The target is a DinB family protein from Saprospirales.

Target sequence: MKAFFLTAVALLFAGAAFTQPLTKADRKAAIKYINWSNKELKKSLKGLTAEQLNWKPGEDRWSPQDCMYHIAFSEGALRGALDQALAAPADPAAKAALEVTDEQVKMMITDRSNPVKTAQPFEPQNTGFKSLEAAKAAFKERRAMLIDLVKKADPDMRNHIVTLPFGKLDAYQFVLFIAGHTNRHTLQIEEVKASPGYPVGK

Starting binder sequence: MDMEKYEEVLDNLEIAFDPSSSEEEKEEALERAKEVAEGDDFLTAIYLVFKAKGSFSRANLPEVVLAMIRSDR

Here is the predicted structure of the unmutated complex.
Amino acid sequence: MKAFFLTAVALLFAGAAFTQPLTKADRKAAIKYINWSNKELKKSLKGLTAEQLNWKPGEDRWSPQDCMYHIAFSEGALRGALDQALAAPADPAAKAALEVTDEQVKMMITDRSNPVKTAQPFEPQNTGFKSLEAAKAAFKERRAMLIDLVKKADPDMRNHIVTLPFGKLDAYQFVLFIAGHTNRHTLQIEEVKASPGYPVGK
Amino acid sequence: MDMEKYEEVLDNLEIAFDPSSSEEEKEEALERAKEVAEGDDFLTAIYLVFKAKGSFSRANLPEVVLAMIRSDR
Repeated sequence: MKAFFLTAVALLFAGAAFTQPLTKADRKAAIKYINWSNKELKKSLKGLTAEQLNWKPGEDRWSPQDCMYHIAFSEGALRGALDQALAAPADPAAKAALEVTDEQVKMMITDRSNPVKTAQPFEPQNTGFKSLEAAKAAFKERRAMLIDLVKKADPDMRNHIVTLPFGKLDAYQFVLFIAGHTNRHTLQIEEVKASPGYPVGK
Repeated sequence: MDMEKYEEVLDNLEIAFDPSSSEEEKEEALERAKEVAEGDDFLTAIYLVFKAKGSFSRANLPEVVLAMIRSDR
């Protein structure tokens, strides 16, 4: 029977796990990570005054409010990239060739040790948000839609591929990437709050 | 995903950055891409990335996601 499966899967080669459908446990794990990401962001912004929200550690640096604008815009834009990948044909061969793990994806997106300037078009002033409350409301709605997507996603989700310049992810991993991206900027907010001259704890 | 809008944005970006396009054609194509993208965050992100880059190829679409997620600010 093992030889038969290898013959039937010989064109794919990666072991049995490469074709596993999404389980209820996988969906719960993603939703838990999404909710954790949301809780950390809310905690980072809780109780900040208008002065704190708008405080920048330098002329070309982002305030906590700038980070929130970017996070909210990116939730929508990254969701669009996910939707495009899910609408494209499944690619089981590309999935079988992937070596990146779910945990490596989470670590990669949250690692700020090699920061790269956001391209000018994604600067906070280009997001279109006119208030922090508008950005928070958009983020809340978009995050709820992401959770709903995970609950309803086809079991075949991992056979849909998102291509990045440095490699490929499956669509489930890209959900983790979206949630982790929020945390990347939550960590940035915490760095701002810890900066010399920040209005609190003087 | 609105695939018609997606393709229209990409088609206009191709015109806008085609060296053989006139300056008028380039300006009109950029304006049309912006118009079509309006209200869709992903299409807006595509438009913004390649407008800022000053060039476009469909092979470079993976750059859009990378540009959205990186910050050194």

All structures here are predicted, and every binding outcome is inferred from them rather than measured.

## Variant 1: Ala67→Val

Ala67→Val, in binder helix 4, leaves the modelled interface about as good as before. Valine keeps alanine's contact with target Phe122 and also reaches the adjacent Pro121, without evident benefit. The starting sequence remains the working design.

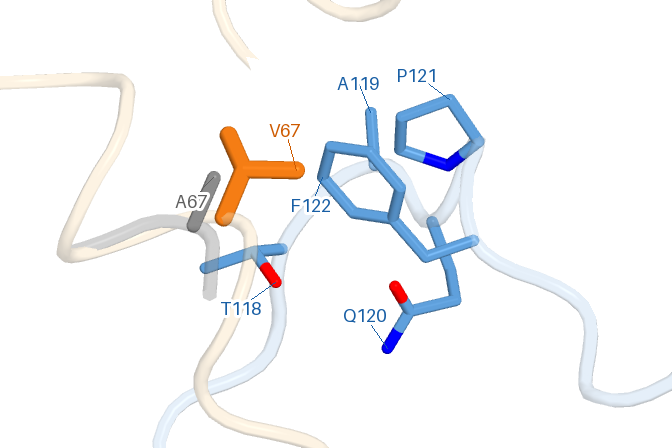
Ala67→Val near target Pro121 and Phe122, with the old side chain gray, the new one orange and target residues blue. In every panel, a dashed line is a polar contact in that particular model; the discussion ignores those that don't recur across predictions.

## Variant 2: Phe42→Ile

With Phe42→Ile in helix 3, the modelled interface deteriorates sharply. Phenylalanine lies against target Ala77, Gly80, Ala81 and Gln84, whereas the variant cannot be placed reliably. A flat ring probably covers this helical patch of mostly small residues better than a branched side chain. Phe42 stays.

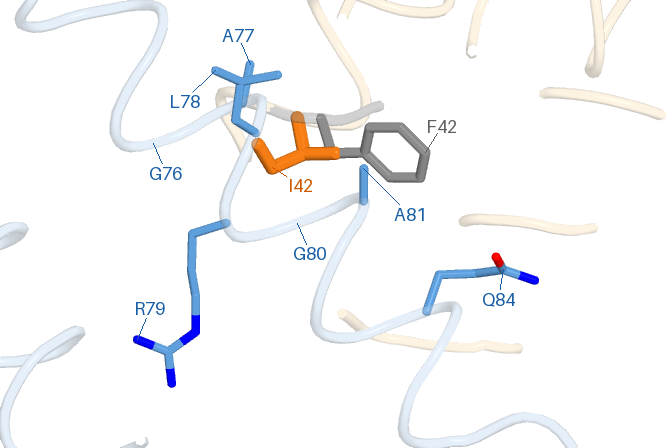
Phe42→Ile, overlaid on the working design's pose, beside target Ala77, Gly80, Ala81 and Gln84.

## Variant 3: Glu63→Tyr and Met68→Tyr

Glu63→Tyr and Met68→Tyr, both in helix 4, cause the modelled interface to deteriorate and are dropped. Either residue at position 63 only grazes target Pro165. At position 68, tyrosine gains target Phe73, Ser74 and a backbone hydrogen bond to His181, but loses Leu78. The ring may be too bulky here, although its effect is not isolated.

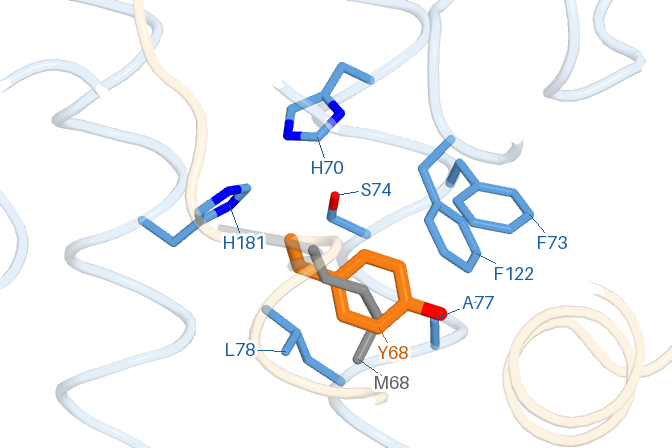
Met68→Tyr among target His70, Phe73, Leu78 and Phe122.

## Variant 4: Leu48→Ile

Leu48→Ile in helix 3 makes no appreciable difference. The side chain shifts from target Pro121 to Phe122, apparently exchanging one hydrophobic contact for a comparable one. Leucine is retained.

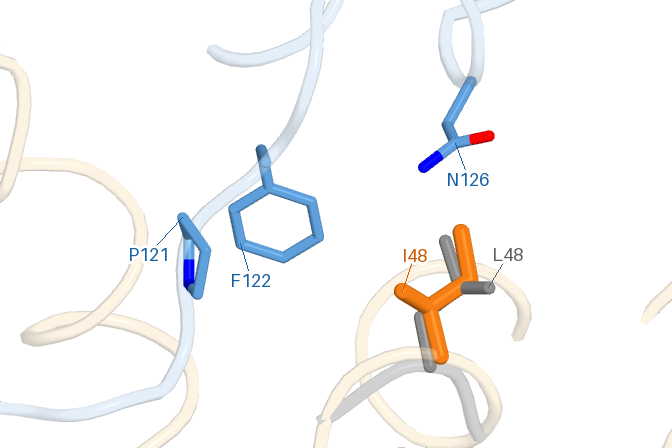
Leu48→Ile beside target Pro121, Phe122 and Asn126.

## Variant 5: Val65→Ala

After Val65→Ala, the modelled interface deteriorates severely. From helix 4, valine contacts a hydrophobic cluster of target Leu78, Leu164, Phe174 and Phe177; with alanine, no dependable binding geometry emerges. A lone methyl group probably leaves this site underfilled, and Val65 stays.

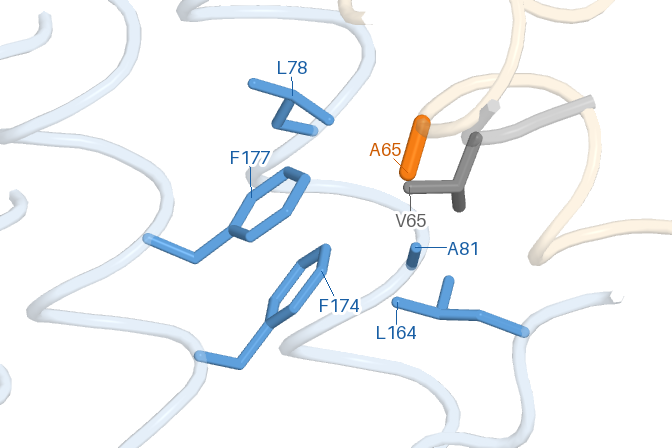
Val65→Ala among target Leu78, Leu164, Phe174 and Phe177.

## Variant 6: Phe42→Tyr and Ile69→Ala

With Phe42→Tyr and Ile69→Ala, the modelled interface improves, and both enter the working design. Tyrosine keeps a ring against target Ala77, Gly80 and Ala81. In helix 4, alanine still touches target Phe177 but gives up Ile109, His181 and a backbone hydrogen bond to Arg184. These losses do not explain the gain, and neither substitution can be credited alone.

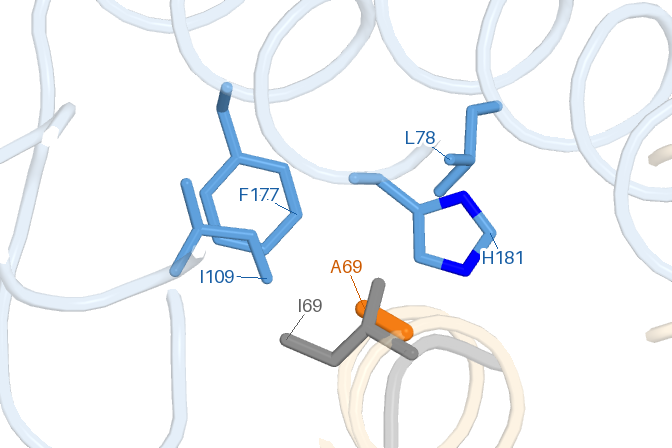
Ile69→Ala near target Ile109, Phe177 and His181.

## Variant 7: Leu48→Arg and Arg70→Ser

Combining Leu48→Arg with Arg70→Ser has little net effect, and neither is kept. Arg48 maintains contact with target Pro121 and adds a hydrogen bond to the backbone of target Asn126. Ser70, in helix 4, still meets target Val116 while removing a positive charge near target Arg184. Both changes look favorable chemically, yet the pair brings no predicted advantage.

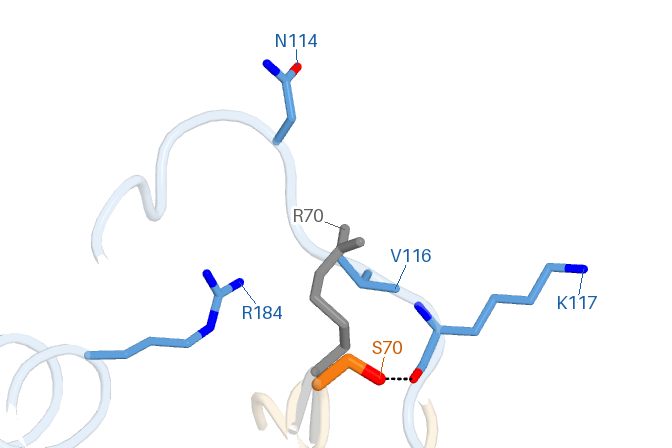
Arg70→Ser near target Asn114, Val116 and Arg184.

## Variant 8: Tyr6→Leu

Tyr6→Leu in helix 1 improves the modelled interface and is carried forward. Both residues touch target Gln84, but binder Tyr42 now forms a hydrogen bond to that glutamine, and binder Asp41 gains contact with target Phe73. The smaller leucine may give Tyr42 room to align with its partner.

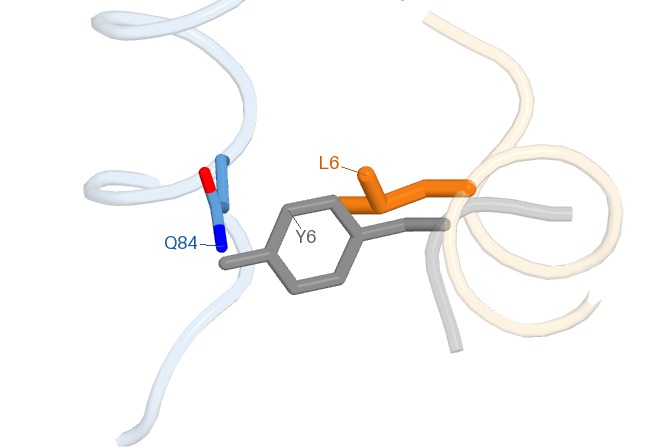
Tyr6→Leu beside target Gln84.

## Variant 9: Leu48→Pro and Met68→Phe

When Leu48→Pro accompanies Met68→Phe, the modelled interface deteriorates markedly, and both are discarded. Pro48 still touches target Pro121, but proline lacks a backbone amide hydrogen and may distort helix 3. Phe68 gains target Ser74 and loses Leu78, as tyrosine does, again hinting that a ring fits poorly. Either substitution could be responsible.

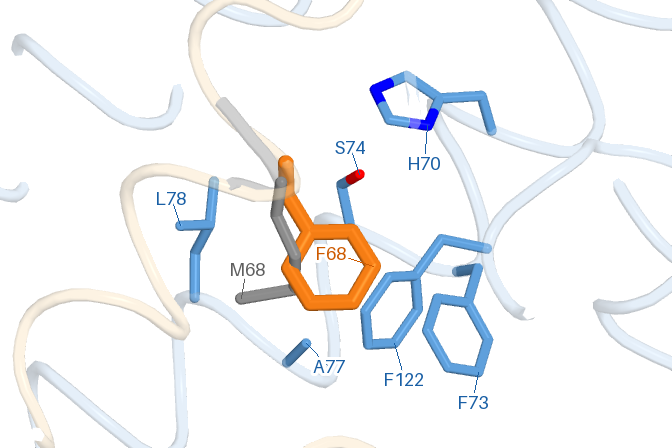
Met68→Phe among target Phe73, Ser74, Leu78 and Phe122.

## Variant 10: Tyr42→Phe and Asp72→Leu

Tyr42→Phe with Asp72→Leu makes the modelled interface deteriorate so far that the binder's placement is uncertain. Phe42 lacks the hydroxyl that bonds to target Gln84. Asp72, in the binder's terminal loop, forms salt bridges with target Arg112 and Arg184 and hydrogen bonds with Val116 and Gln188. Since earlier designs tolerate Phe42, the lost charge is the likelier cause. Neither substitution is kept.

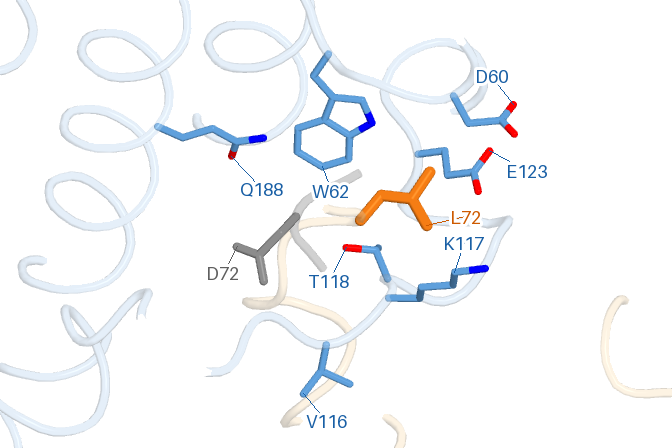
Asp72→Leu near target Trp62, Val116 and Gln188.

## Variant 11: Leu48→Thr

Under Leu48→Thr, the modelled interface holds steady. The smaller, more polar threonine preserves the contact with target Pro121, suggesting that this site does not need a large hydrophobic group. The working design keeps leucine.

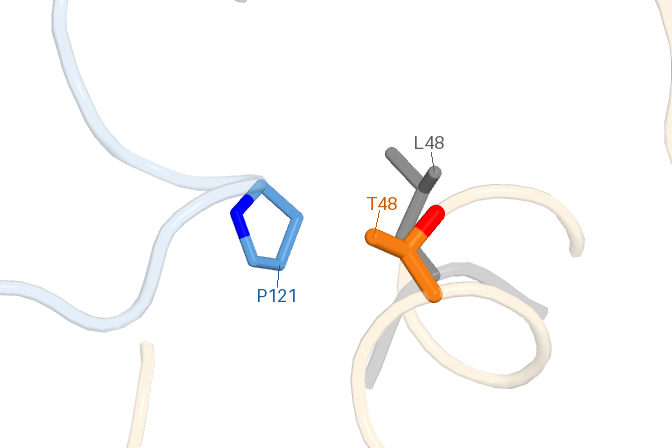
Leu48→Thr beside target Pro121.

## Variant 12: Met68→Val

Met68→Val improves the modelled interface and joins the working design. Valine trades target Phe73 for Ser74 while keeping Ala77, Leu78, Phe122 and the backbone hydrogen bond to His70. Both aromatic replacements also reach Ser74 but lose Leu78, so a compact hydrophobic side chain appears to fit this pocket best.

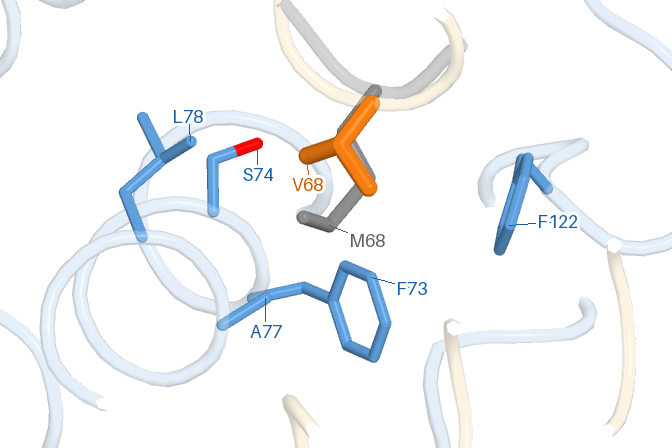
Met68→Val among target Ser74, Ala77, Leu78 and Phe122.

## Variant 13: Tyr42→Met and Leu48→Trp

With Tyr42→Met and Leu48→Trp, the modelled interface deteriorates greatly, and the pair is set aside. Methionine still covers target Ala77, Gly80 and Ala81 but loses both packing and hydrogen bonding with Gln84. Trp48 touches target Pro121 just as leucine does. The missing ring at position 42 is a plausible cause, though tryptophan's bulk may contribute.

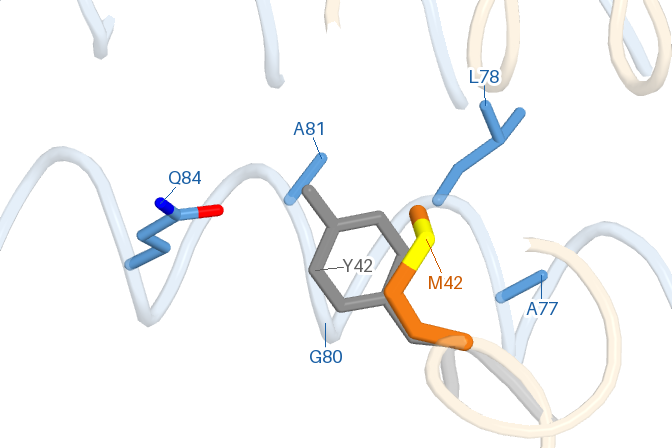
Tyr42→Met beside target Ala77, Gly80, Ala81 and Gln84.

## Variant 14: Val49→Phe and Ala67→Ile

Val49→Phe and Ala67→Ile together improve the modelled interface, and both are adopted. These positions, on helices 3 and 4, contact target Phe122 before and after; larger hydrophobic side chains may enclose its ring more fully. Binder Arg73 also gains a backbone hydrogen bond with target Val116. The contributions cannot be separated.

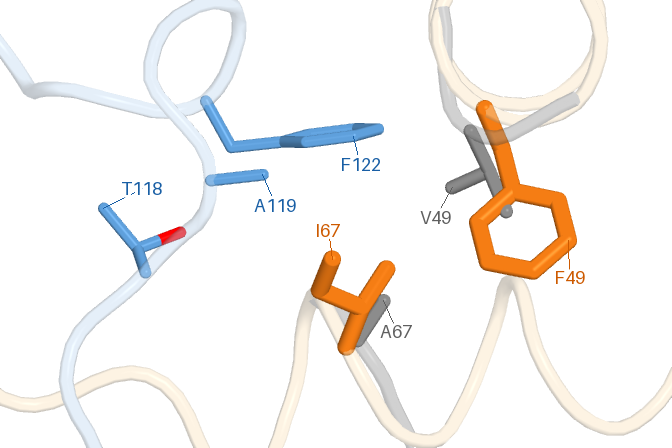
Val49→Phe and Ala67→Ile near target Thr118, Ala119 and Phe122.

## Variant 15: Tyr42→Arg

Following Tyr42→Arg, the modelled interface deteriorates drastically, and no convincing complex is predicted. A flexible, charged side chain is presumably a poor replacement for a ring that rests on target Ala77, Gly80 and Ala81 and bonds through its hydroxyl to Gln84. Tyr42 remains.

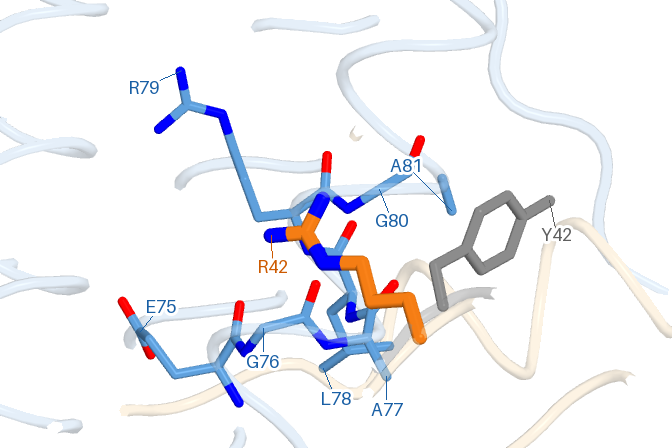
Tyr42→Arg, overlaid on the working design's pose, beside target Ala77, Gly80 and Ala81.

## Variant 16: Val65→Leu and Asp72→Ile

Pairing Val65→Leu with Asp72→Ile makes the modelled interface deteriorate, so neither is retained. Leu65 keeps target Leu164 but exchanges Phe174 for Ala81. Ile72 merely rests against target Arg184, without aspartate's salt bridges or hydrogen bonds. Altered packing and lost charge pairing may both matter.

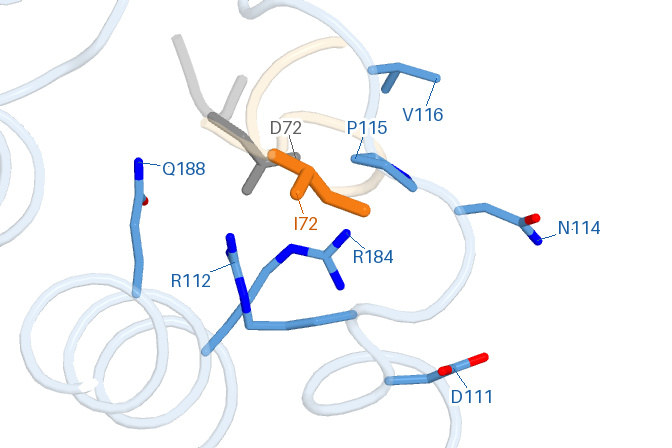
Asp72→Ile near target Arg112, Val116, Arg184 and Gln188.

## Variant 17: Leu66→Trp

Leu66→Trp in helix 4 is essentially neutral. Tryptophan keeps leucine's contacts with target Pro165 and Phe166 and extends to Phe177. The site seems to accept extra bulk without rewarding it, and Leu66 stays.

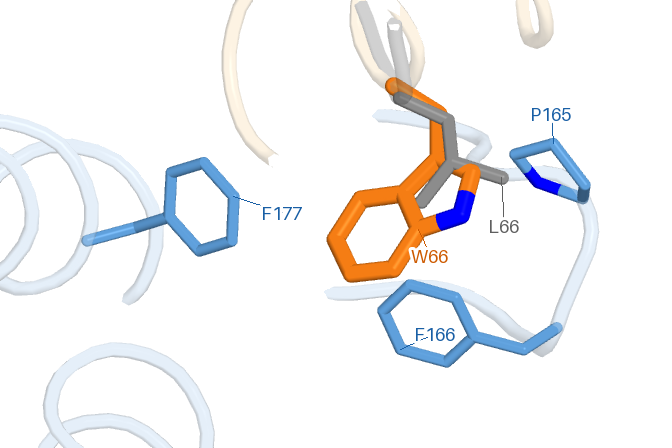
Leu66→Trp beside target Pro165, Phe166 and Phe177.

## Variant 18: Tyr42→Arg and Pro62→Ala

With Tyr42→Arg and Pro62→Ala, the modelled interface deteriorates steeply, and both are rejected. Pro62 in helix 4 ordinarily meets target Thr163, Leu164 and Pro165, but this variant has no trustworthy placement. Arg42 alone is similarly damaging, so the effect of Ala62 is unresolved.

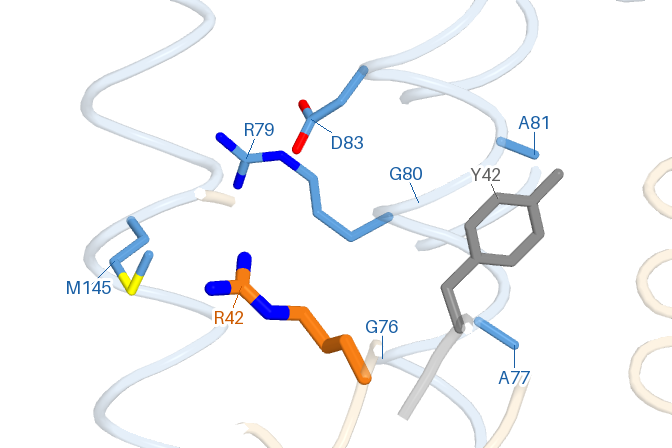
Tyr42→Arg near target Ala77, Gly80, Ala81 and Asp83.

## The resulting design

The best design overall is variant 14, which carries Tyr6→Leu, Phe42→Tyr, Val49→Phe, Ala67→Ile, Met68→Val and Ile69→Ala. Its modelled interface improves greatly on the start and is predicted with confidence.

Final binder sequence: MDMEKLEEVLDNLEIAFDPSSSEEEKEEALERAKEVAEGDDYLTAIYLFFKAKGSFSRANLPEVVLIVARSDR

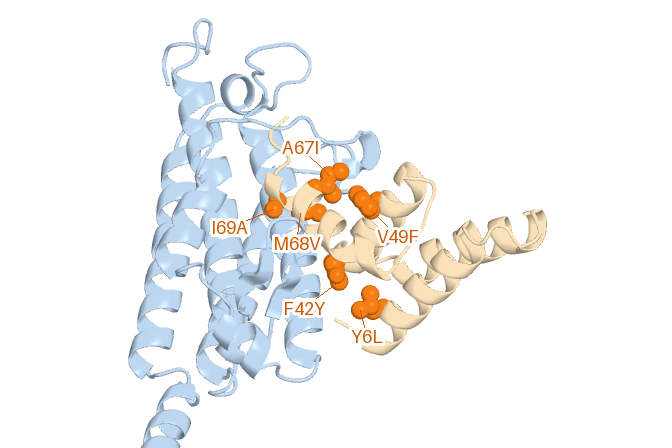
The final complex, with the target pale blue, the binder pale orange and side chains that differ from the start as orange spheres.

## What the predictions favor

The predictions favor an aromatic ring at binder position 42, over target Ala77, Gly80 and Ala81. Tyrosine there can also bond to target Gln84, with leucine preferred at nearby position 6. Valine suits position 65, against target Leu164 and Phe174, and position 68, against Leu78 and Phe122. Paired substitutions lend less direct support to alanine at 69, larger hydrophobic residues at 49 and 67 around target Phe122, and aspartate at 72 facing target Arg112 and Arg184.

Position 48 tolerates several side chains, and 66 accepts tryptophan. The clearest things to avoid are isoleucine or arginine at 42 and alanine at 65. Rings at 68, hydrophobic residues at 72, methionine at 42, leucine at 65, and proline or tryptophan at 48 also appear unfavorable, though each is seen only alongside another substitution.